User: The target is ferrous iron transport protein A from Actinomycetes, possibly a single domain of it: MVVLRDCPPGADMTLRAVVAGGRERLRLVELGFVPGARIRVVGRHGASGLVVAVEDTRVALNARTGAALVVEPRP

The starting binder is a nanobody: QVQLQESGGGLVQAGGSLRLSCAASGSDDEIVKSGWYRQAPGKQRELLASIDNYGSTKYADSVKDRFTISRDNAKNTVYLQINSLKPEDTAVYYCNSTLEDEFGISVDYWGQGTQVTVSS

This is the structural model for those sequences.
């Protein structure tokens, strides 16, 4: 398992855990970051962040938030 | 539950003008980038104009001297002034806005569209 921050553009991933607490975790869940969700890495955002697709929604994340999302490759 | 609502469309004679509005509701998050698109029947959706939170604008060549994008941050609203309208400008006009929350997470949203019909 790896963190979403480290996945290259084009990666197709399944979310396994959200390592964030409080209001940030709730916000991520609201946006569809729940265990089992499909996440596709669309590209880079800024120096160290990334743009991902969760269902039909594009979300830009900074490096810290991307490191809080534990993922696995899809089969 | 963020919603973008376009308004200001309608029927107008060739040579006329309209001002389209795109208001964001359901969130206090900041609009950091917005764009206006259109889609005519049987055609692909095309980008017309974009504006960022620094006021930098870009325009498609097809509309460059006729359309002006602007924003009012106090109203969380983005505008498109569309002048010298031609029948070929007939389309559904959509806004797209990117909103950023207190955690630095940015999300793209789309409006439902507003019809612009230009008659001869």
């Amino acid at each position: 398992m790896v963190v979403l921050r480290d996945c290259p553009p084009g990666a197709d991933m399944t979310l396994r855990a959200v390592v964030a607490g409080g209001r940030e975790r709730l916000r991520l869940v609201e946006l569809g970051f729940v265990p089992g969700a499909r996440i596709r890495v669309v590209g880079r955002h800024g120096a160290s962040g990334l743009v991902v697709a969760v269902e039909d929604t594009r979300v830009a994340l900074n490096a810290r938030t991307g490191a809080a999302l534990v993922v696995e490759p899809r089969p | 539950q963020v919603q973008l609502q376009e308004s200001g469309g309608g029927l107008v004679q060739a040579g006329g003008s309209l001002r389209l509005s795109c208001a964001a509701s359901g969130s206090d998050d900041e609009i950091v980038k917005s764009g206006w698109y259109r889609q005519a029947p049987g055609k692909q959706r095309e980008l017309l104009a974009s504006i960022d939170n620094y006021g930098s604008t870009k325009y498609a060549d097809s509309v460059k001297d006729r359309f002006t994008i602007s924003r009012d941050n106090a109203k969380n609203t983005v505008y498109l002034q569309i002048n010298s309208l031609k029948p070929e400008d007939t389309a559904v006009y959509y806004c797209n806005s990117t909103l950023e929350d207190e955690f630095g997470i940015s999300v793209d949203y789309w409006g439902q569209g507003t019809q612009v019909t230009v008659s001869s």

Where do they meet?

Expert: The site combines helical target residues, including Arg23, Glu24, Arg27, Leu28, Leu31 and Thr65, with a strand running from Thr57 to Leu61. Numbering is sequential along each chain, with no antibody scheme applied. Every structure and binding outcome here is computed, not measured.

The binder's Asp29, in CDR1, forms a salt bridge with the target's Arg27, and the other main contacts come from CDR3. There, Asp101 also pairs with Arg27, and Glu102 with Arg23. Phe103 rests against Arg23, Glu24 and Arg27, Ile105 against Leu28, Leu61 and Thr65, and Val107 against Leu31 and Val59. Ser106 and Asp108 make backbone-to-backbone hydrogen bonds with the target's Ala60 and Arg58, respectively.

User: Each candidate is built on the current lead and compared with it, beginning with the starting binder. What does V107A do?

Expert: It is predicted to be very harmful. Val107 fits against the target's hydrophobic Leu31 and Val59, whereas the alanine candidate has no reliable placement on the target. Removing valine's methyl groups probably leaves this patch poorly filled.

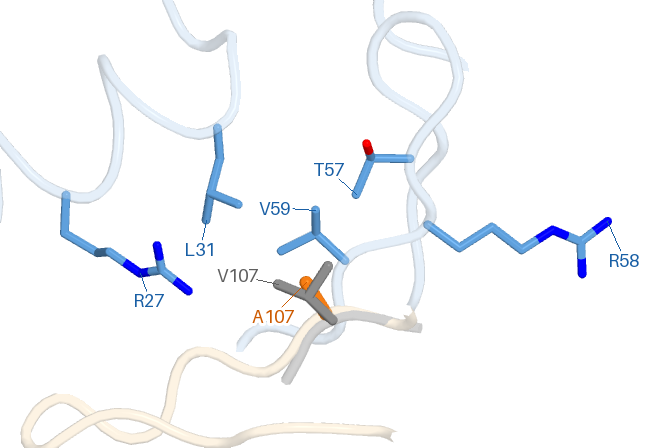
V107A near the target's Leu31 and Val59, with the old side chain gray, the new one orange and target residues blue. Dashes in these pictures mark polar contacts in a single prediction; a bond that most other predictions lack is treated as absent in the text.

User: What about S106Q, next door?

Expert: This candidate is a better predicted binder and becomes the current lead. Glutamine keeps the backbone hydrogen bond that serine makes with the target's Ala60. The contacts do not explain the gain, though a longer side chain may cover the neighboring surface better.

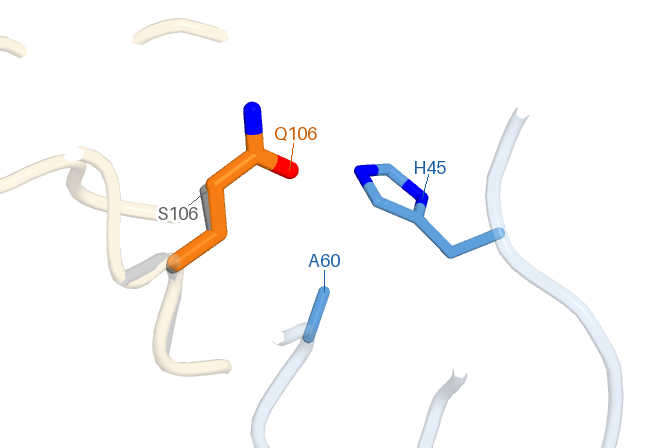
S106Q beside the target's His45 and Ala60.

User: And Q106V at that same position?

Expert: The calculation disfavors it, so Gln106 stays. Valine preserves the backbone bond and adds a contact with the target's Ala60, but an extra contact need not mean a better design. A short, branched, nonpolar side chain may suit this spot less than a long polar one.

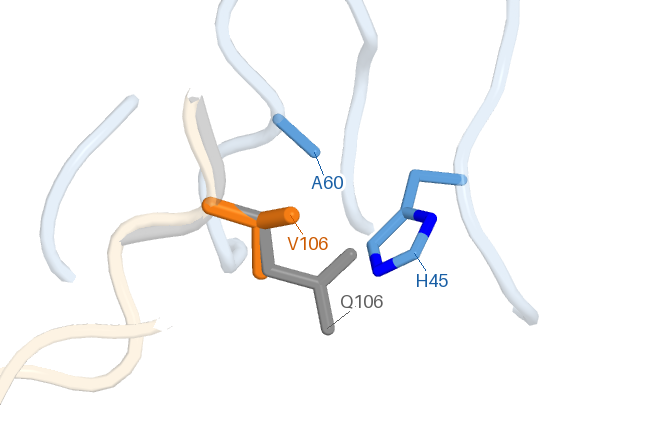
Q106V with the target's His45 and Ala60.

User: How does V107S fare?

Expert: It gives a much poorer predicted binder. Valine's fit against the target's Leu31 and Val59 gives way to an uncertain binding arrangement. Serine is both smaller and polar, and these hydrophobic side chains offer its hydroxyl no hydrogen-bonding partner.

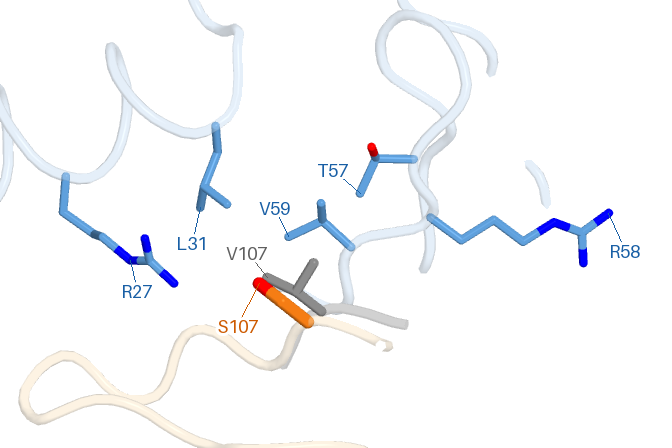
V107S and the target surface around Leu31 and Val59.

User: What happens with F103H?

Expert: The mutation is strongly disfavored by the calculation. Phe103 lies across the target's Arg23, Glu24 and Arg27, and with histidine the complex cannot be modelled with confidence. Although charged at their tips, those target residues have hydrocarbon stems, which a phenyl ring probably covers better than a smaller, more polar imidazole.

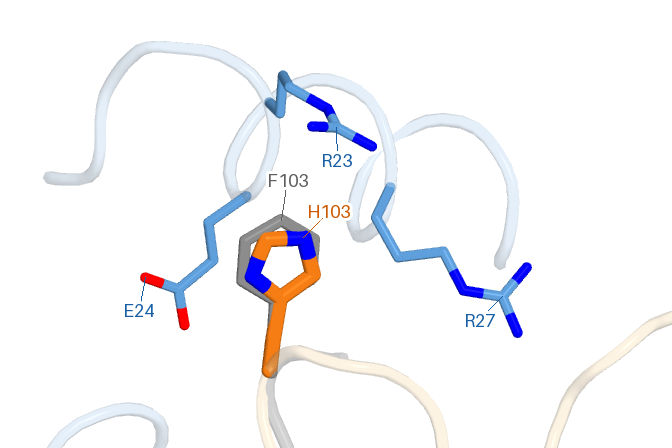
F103H beside the target's Arg23, Glu24 and Arg27.

User: What is the effect of Q106E?

Expert: It is predicted to be harmless, but brings no clear gain, so the current lead keeps Gln106. The backbone bond to the target's Ala60 persists. Glutamate has nearly the shape of glutamine, suggesting that shape matters more here than the difference between neutral and negative.

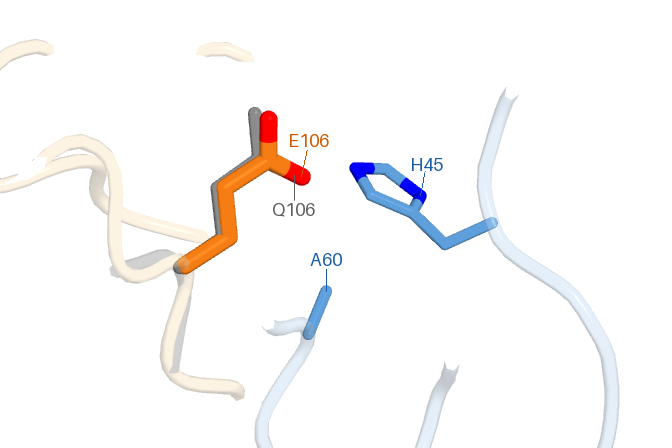
Q106E near the target's His45 and Ala60.

User: And V107F?

Expert: This candidate is a far poorer predicted binder. No dependable pose emerges to replace the one with valine against the target's Leu31 and Val59. Phenylalanine is hydrophobic but probably too bulky. Together with alanine and serine, it points to a space with a narrow size tolerance.

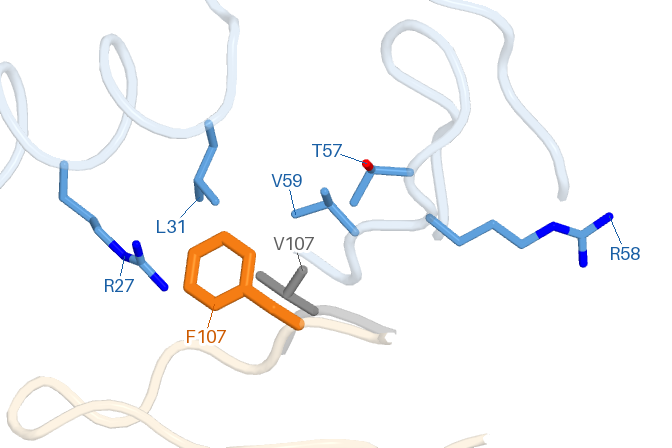
V107F laid onto the earlier design's pose, near the target's Leu31 and Val59.

User: What does Y109W do, further along CDR3?

Expert: The calculation disfavors this mutation. Tyr109 only grazes the target's Arg27, and tryptophan makes no lasting contact with the target. The binder's Asp108 also loses its backbone bond to the target's Arg58, so the larger ring may disturb how the adjacent backbone lines up.

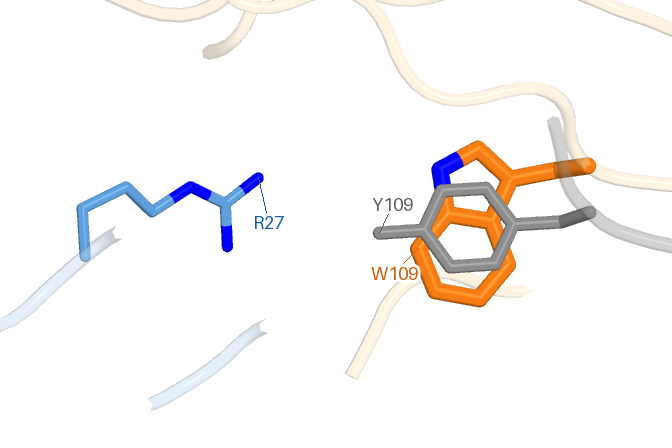
Y109W with the target's Arg27.

User: How about D101N?

Expert: It is predicted to be harmful. Asp101 lies against the target's Arg27 and forms a salt bridge with it, while asparagine merely brushes it. Since the side chains are similar in shape, the missing negative charge is the likely cause.

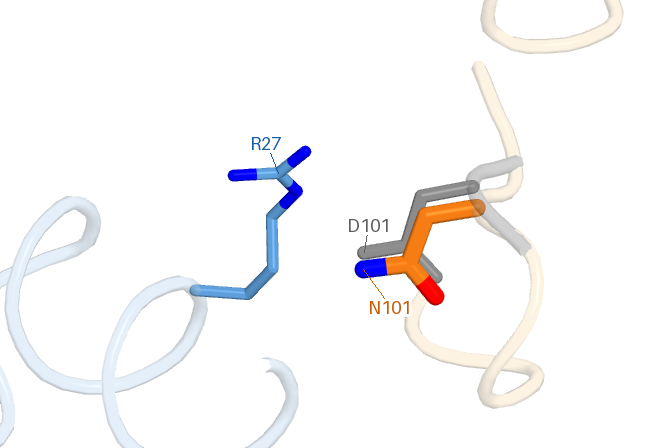
D101N next to the target's Arg27.

User: What comes of F103I?

Expert: The result is a much poorer predicted binder. Its position on the target is unresolved, leaving no trustworthy counterpart to phenylalanine's contacts with Arg23, Glu24 and Arg27. Hydrophobicity alone seems insufficient: isoleucine branches close to the backbone and lacks a broad, flat face.

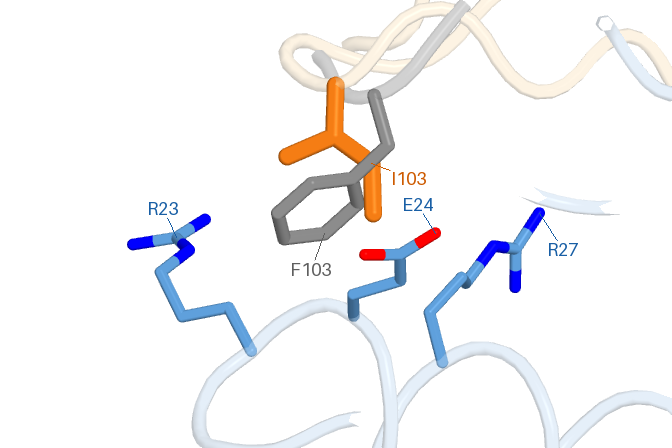
F103I among the target's Arg23, Glu24 and Arg27.

User: What about S34N in CDR1 together with T98I in CDR3?

Expert: The pair is favored by the calculation, and this candidate becomes the current lead. Neither position touches the target consistently, before or after, so the contacts offer no explanation. The mutations might help support the binding loop from within the nanobody, but neither can be credited individually.

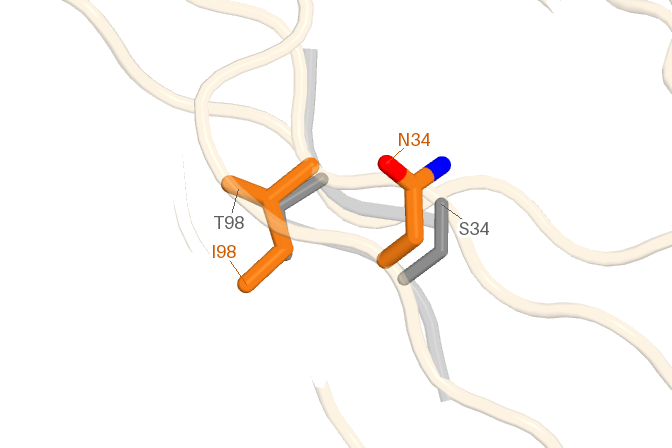
S34N and T98I, with no target residue close enough to be drawn.

User: How does F103L compare with that lead?

Expert: It is a poorer predicted binder, and Phe103 stays. Leucine still meets the target's Glu24 and Arg27 but loses Arg23. It seems to replace only part of the ring's surface. That fits the histidine and isoleucine results, as neither offers the same broad nonpolar face.

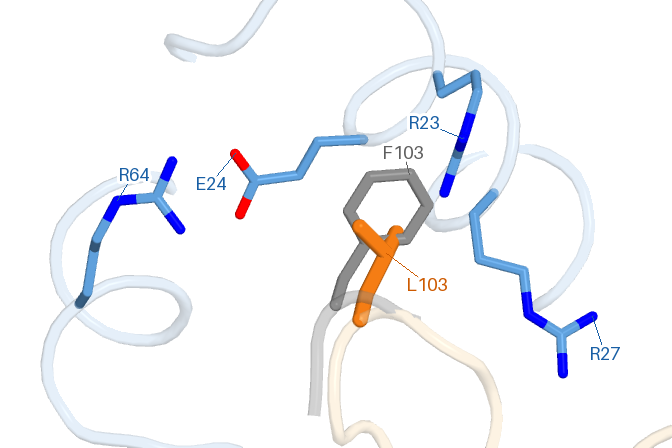
F103L with the target's Arg23, Glu24, Arg27 and Arg64.

User: And E102S combined with Q106M?

Expert: Together they are predicted to be very harmful. In the current lead, Glu102 pairs with the target's Arg23, while Gln106 both touches Ala60 and bonds to its backbone. The candidate has no convincing docked arrangement. Serine cannot form the salt bridge and methionine lacks the polar amide, but their separate costs are unknown.

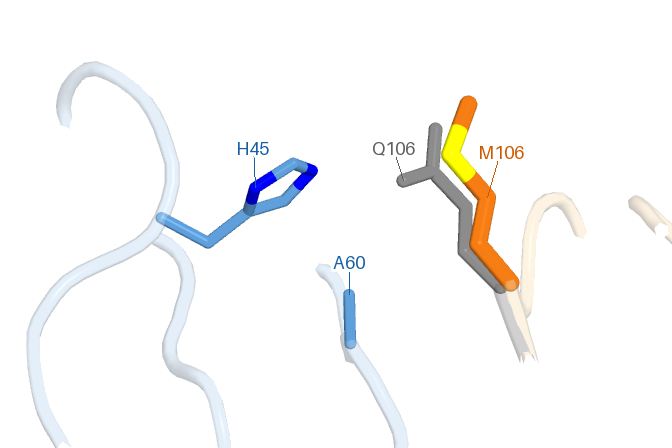
Q106M, from the E102S and Q106M pair, beside the target's His45 and Ala60.

User: What happens when V107D is paired with Y109W?

Expert: The calculation strongly disfavors the combination. The pose becomes uncertain, so neither Val107's fit against the target's Leu31 and Val59 nor Tyr109's light touch on Arg27 has a reliable replacement. Burying aspartate among hydrophobic residues is probably costly. However, Y109W is already disfavored alone in an earlier lead, so the loss cannot be assigned wholly to V107D.

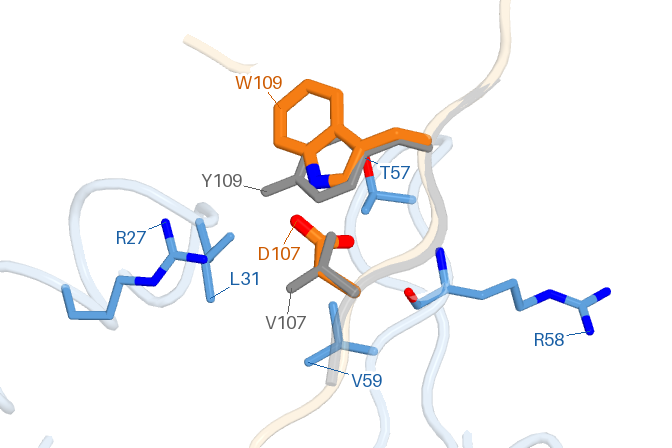
V107D and Y109W laid onto the earlier design's pose, near the target's Arg27, Leu31 and Val59.

User: What does D101I do?

Expert: It makes a far poorer predicted binder. The salt bridge to the target's Arg27 disappears, and isoleucine leans on Leu31 instead. The binder's Phe103 gains hydrogen bonds through its backbone to the target's Asn62 and Thr65, while Ile105 loses Leu28. The loop appears to shift, and the new contacts do not compensate. As with asparagine, removing the charge seems costly.

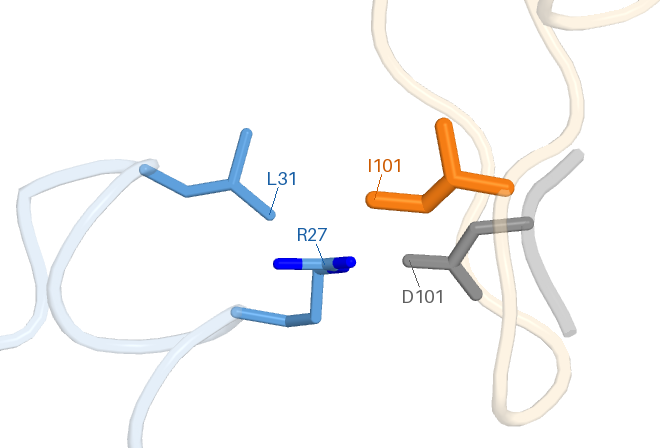
D101I near the target's Arg27 and Leu31.

User: How does D108E fare?

Expert: This mutation is predicted to be helpful and joins the current lead. Like aspartate in the preceding lead, glutamate rests against the target's Arg58 and bonds to its backbone. The binder's Val107 loses contact with Val59, so the contacts do not account for the improvement. The longer acidic side chain may sit more comfortably beside the arginine, though no salt bridge is evident.

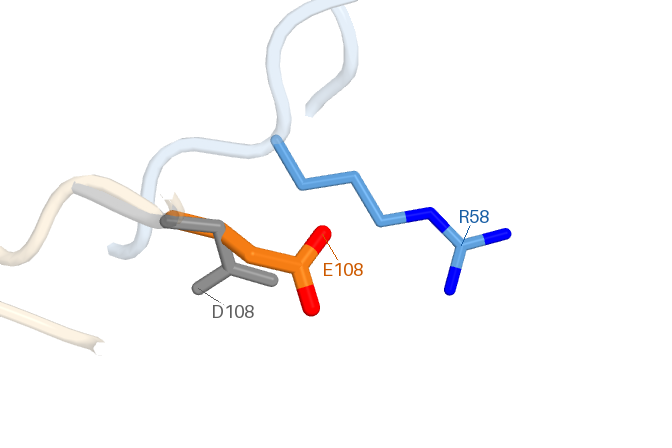
D108E beside the target's Arg58.

User: What about K58N, in the binder's CDR2?

Expert: It is predicted to be essentially neutral, and the current lead keeps Lys58. Neither lysine nor asparagine makes sustained contact with the target, which is consistent with this change of length and charge mattering little.

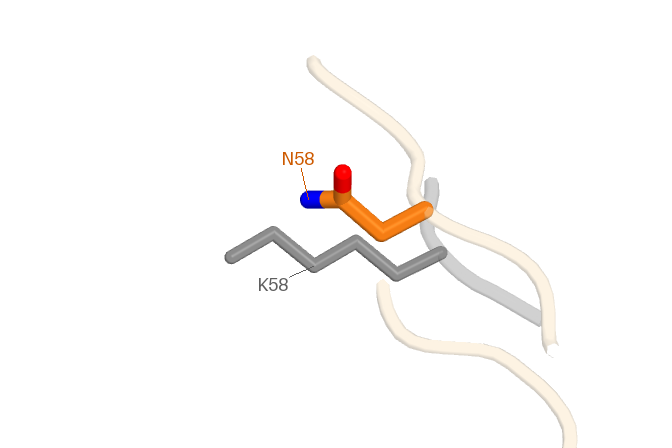
K58N in the binder, with no target residue near enough to be drawn.

User: And Y109D?

Expert: It is heavily disfavored by the calculation. Tyrosine's glancing contact with the target's Arg27 goes, and aspartate forms no salt bridge in its place. So small a contact hardly explains so large a loss. Given the tryptophan result too, tyrosine may help hold CDR3 in shape.

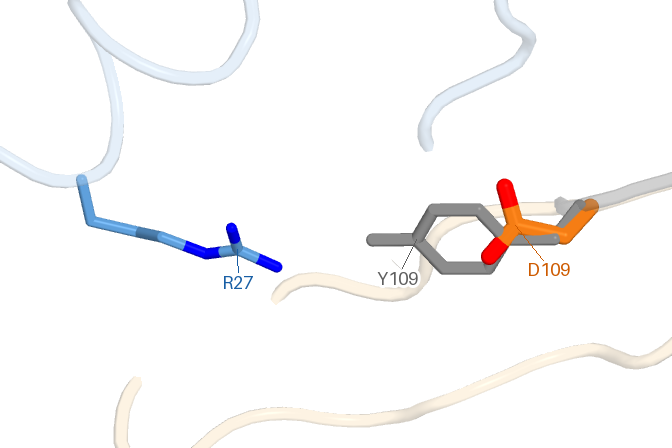
Y109D and the target's Arg27.

User: Which design comes out best overall?

Expert: The lead carrying S34N, T98I, S106Q and D108E is a far better predicted binder than the start, with a confidently modelled interface. Its sequence is: QVQLQESGGGLVQAGGSLRLSCAASGSDDEIVKNGWYRQAPGKQRELLASIDNYGSTKYADSVKDRFTISRDNAKNTVYLQINSLKPEDTAVYYCNSILEDEFGIQVEYWGQGTQVTVSS

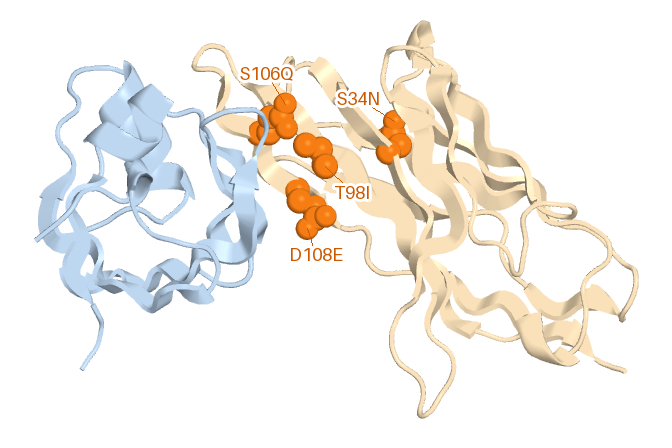
The whole final complex, with the target pale blue, the binder pale orange and side chains that differ from the start as orange spheres.

User: What does this target want from a binder?

Expert: The predictions favor a CDR3 that combines acidic groups, closely fitted nonpolar side chains and backbone pairing with the target's strand. Binder position 101 prefers aspartate facing the target's Arg27. Asp29 and Glu102 also form salt bridges, with Arg27 and Arg23, though neither is tested alone.

Position 103 prefers phenylalanine's broad ring across the target's Arg23, Glu24 and Arg27, and position 107 a compact valine against Leu31. Ile105 covers the target's Leu28, Leu61 and Thr65, with no alternatives tested. Along the strand, the calculations favor a long polar glutamine or glutamate at 106, opposite Ala60, and glutamate at 108, opposite Arg58. They also favor keeping Tyr109 and the Asn34 and Ile98 pair, despite little or no direct contact.

The changes to avoid, on these predictions, are neutralizing 101, exchanging the ring at 103 for smaller or more polar groups, making 107 smaller, bulkier or polar, placing valine at 106, and putting tryptophan or aspartate at 109.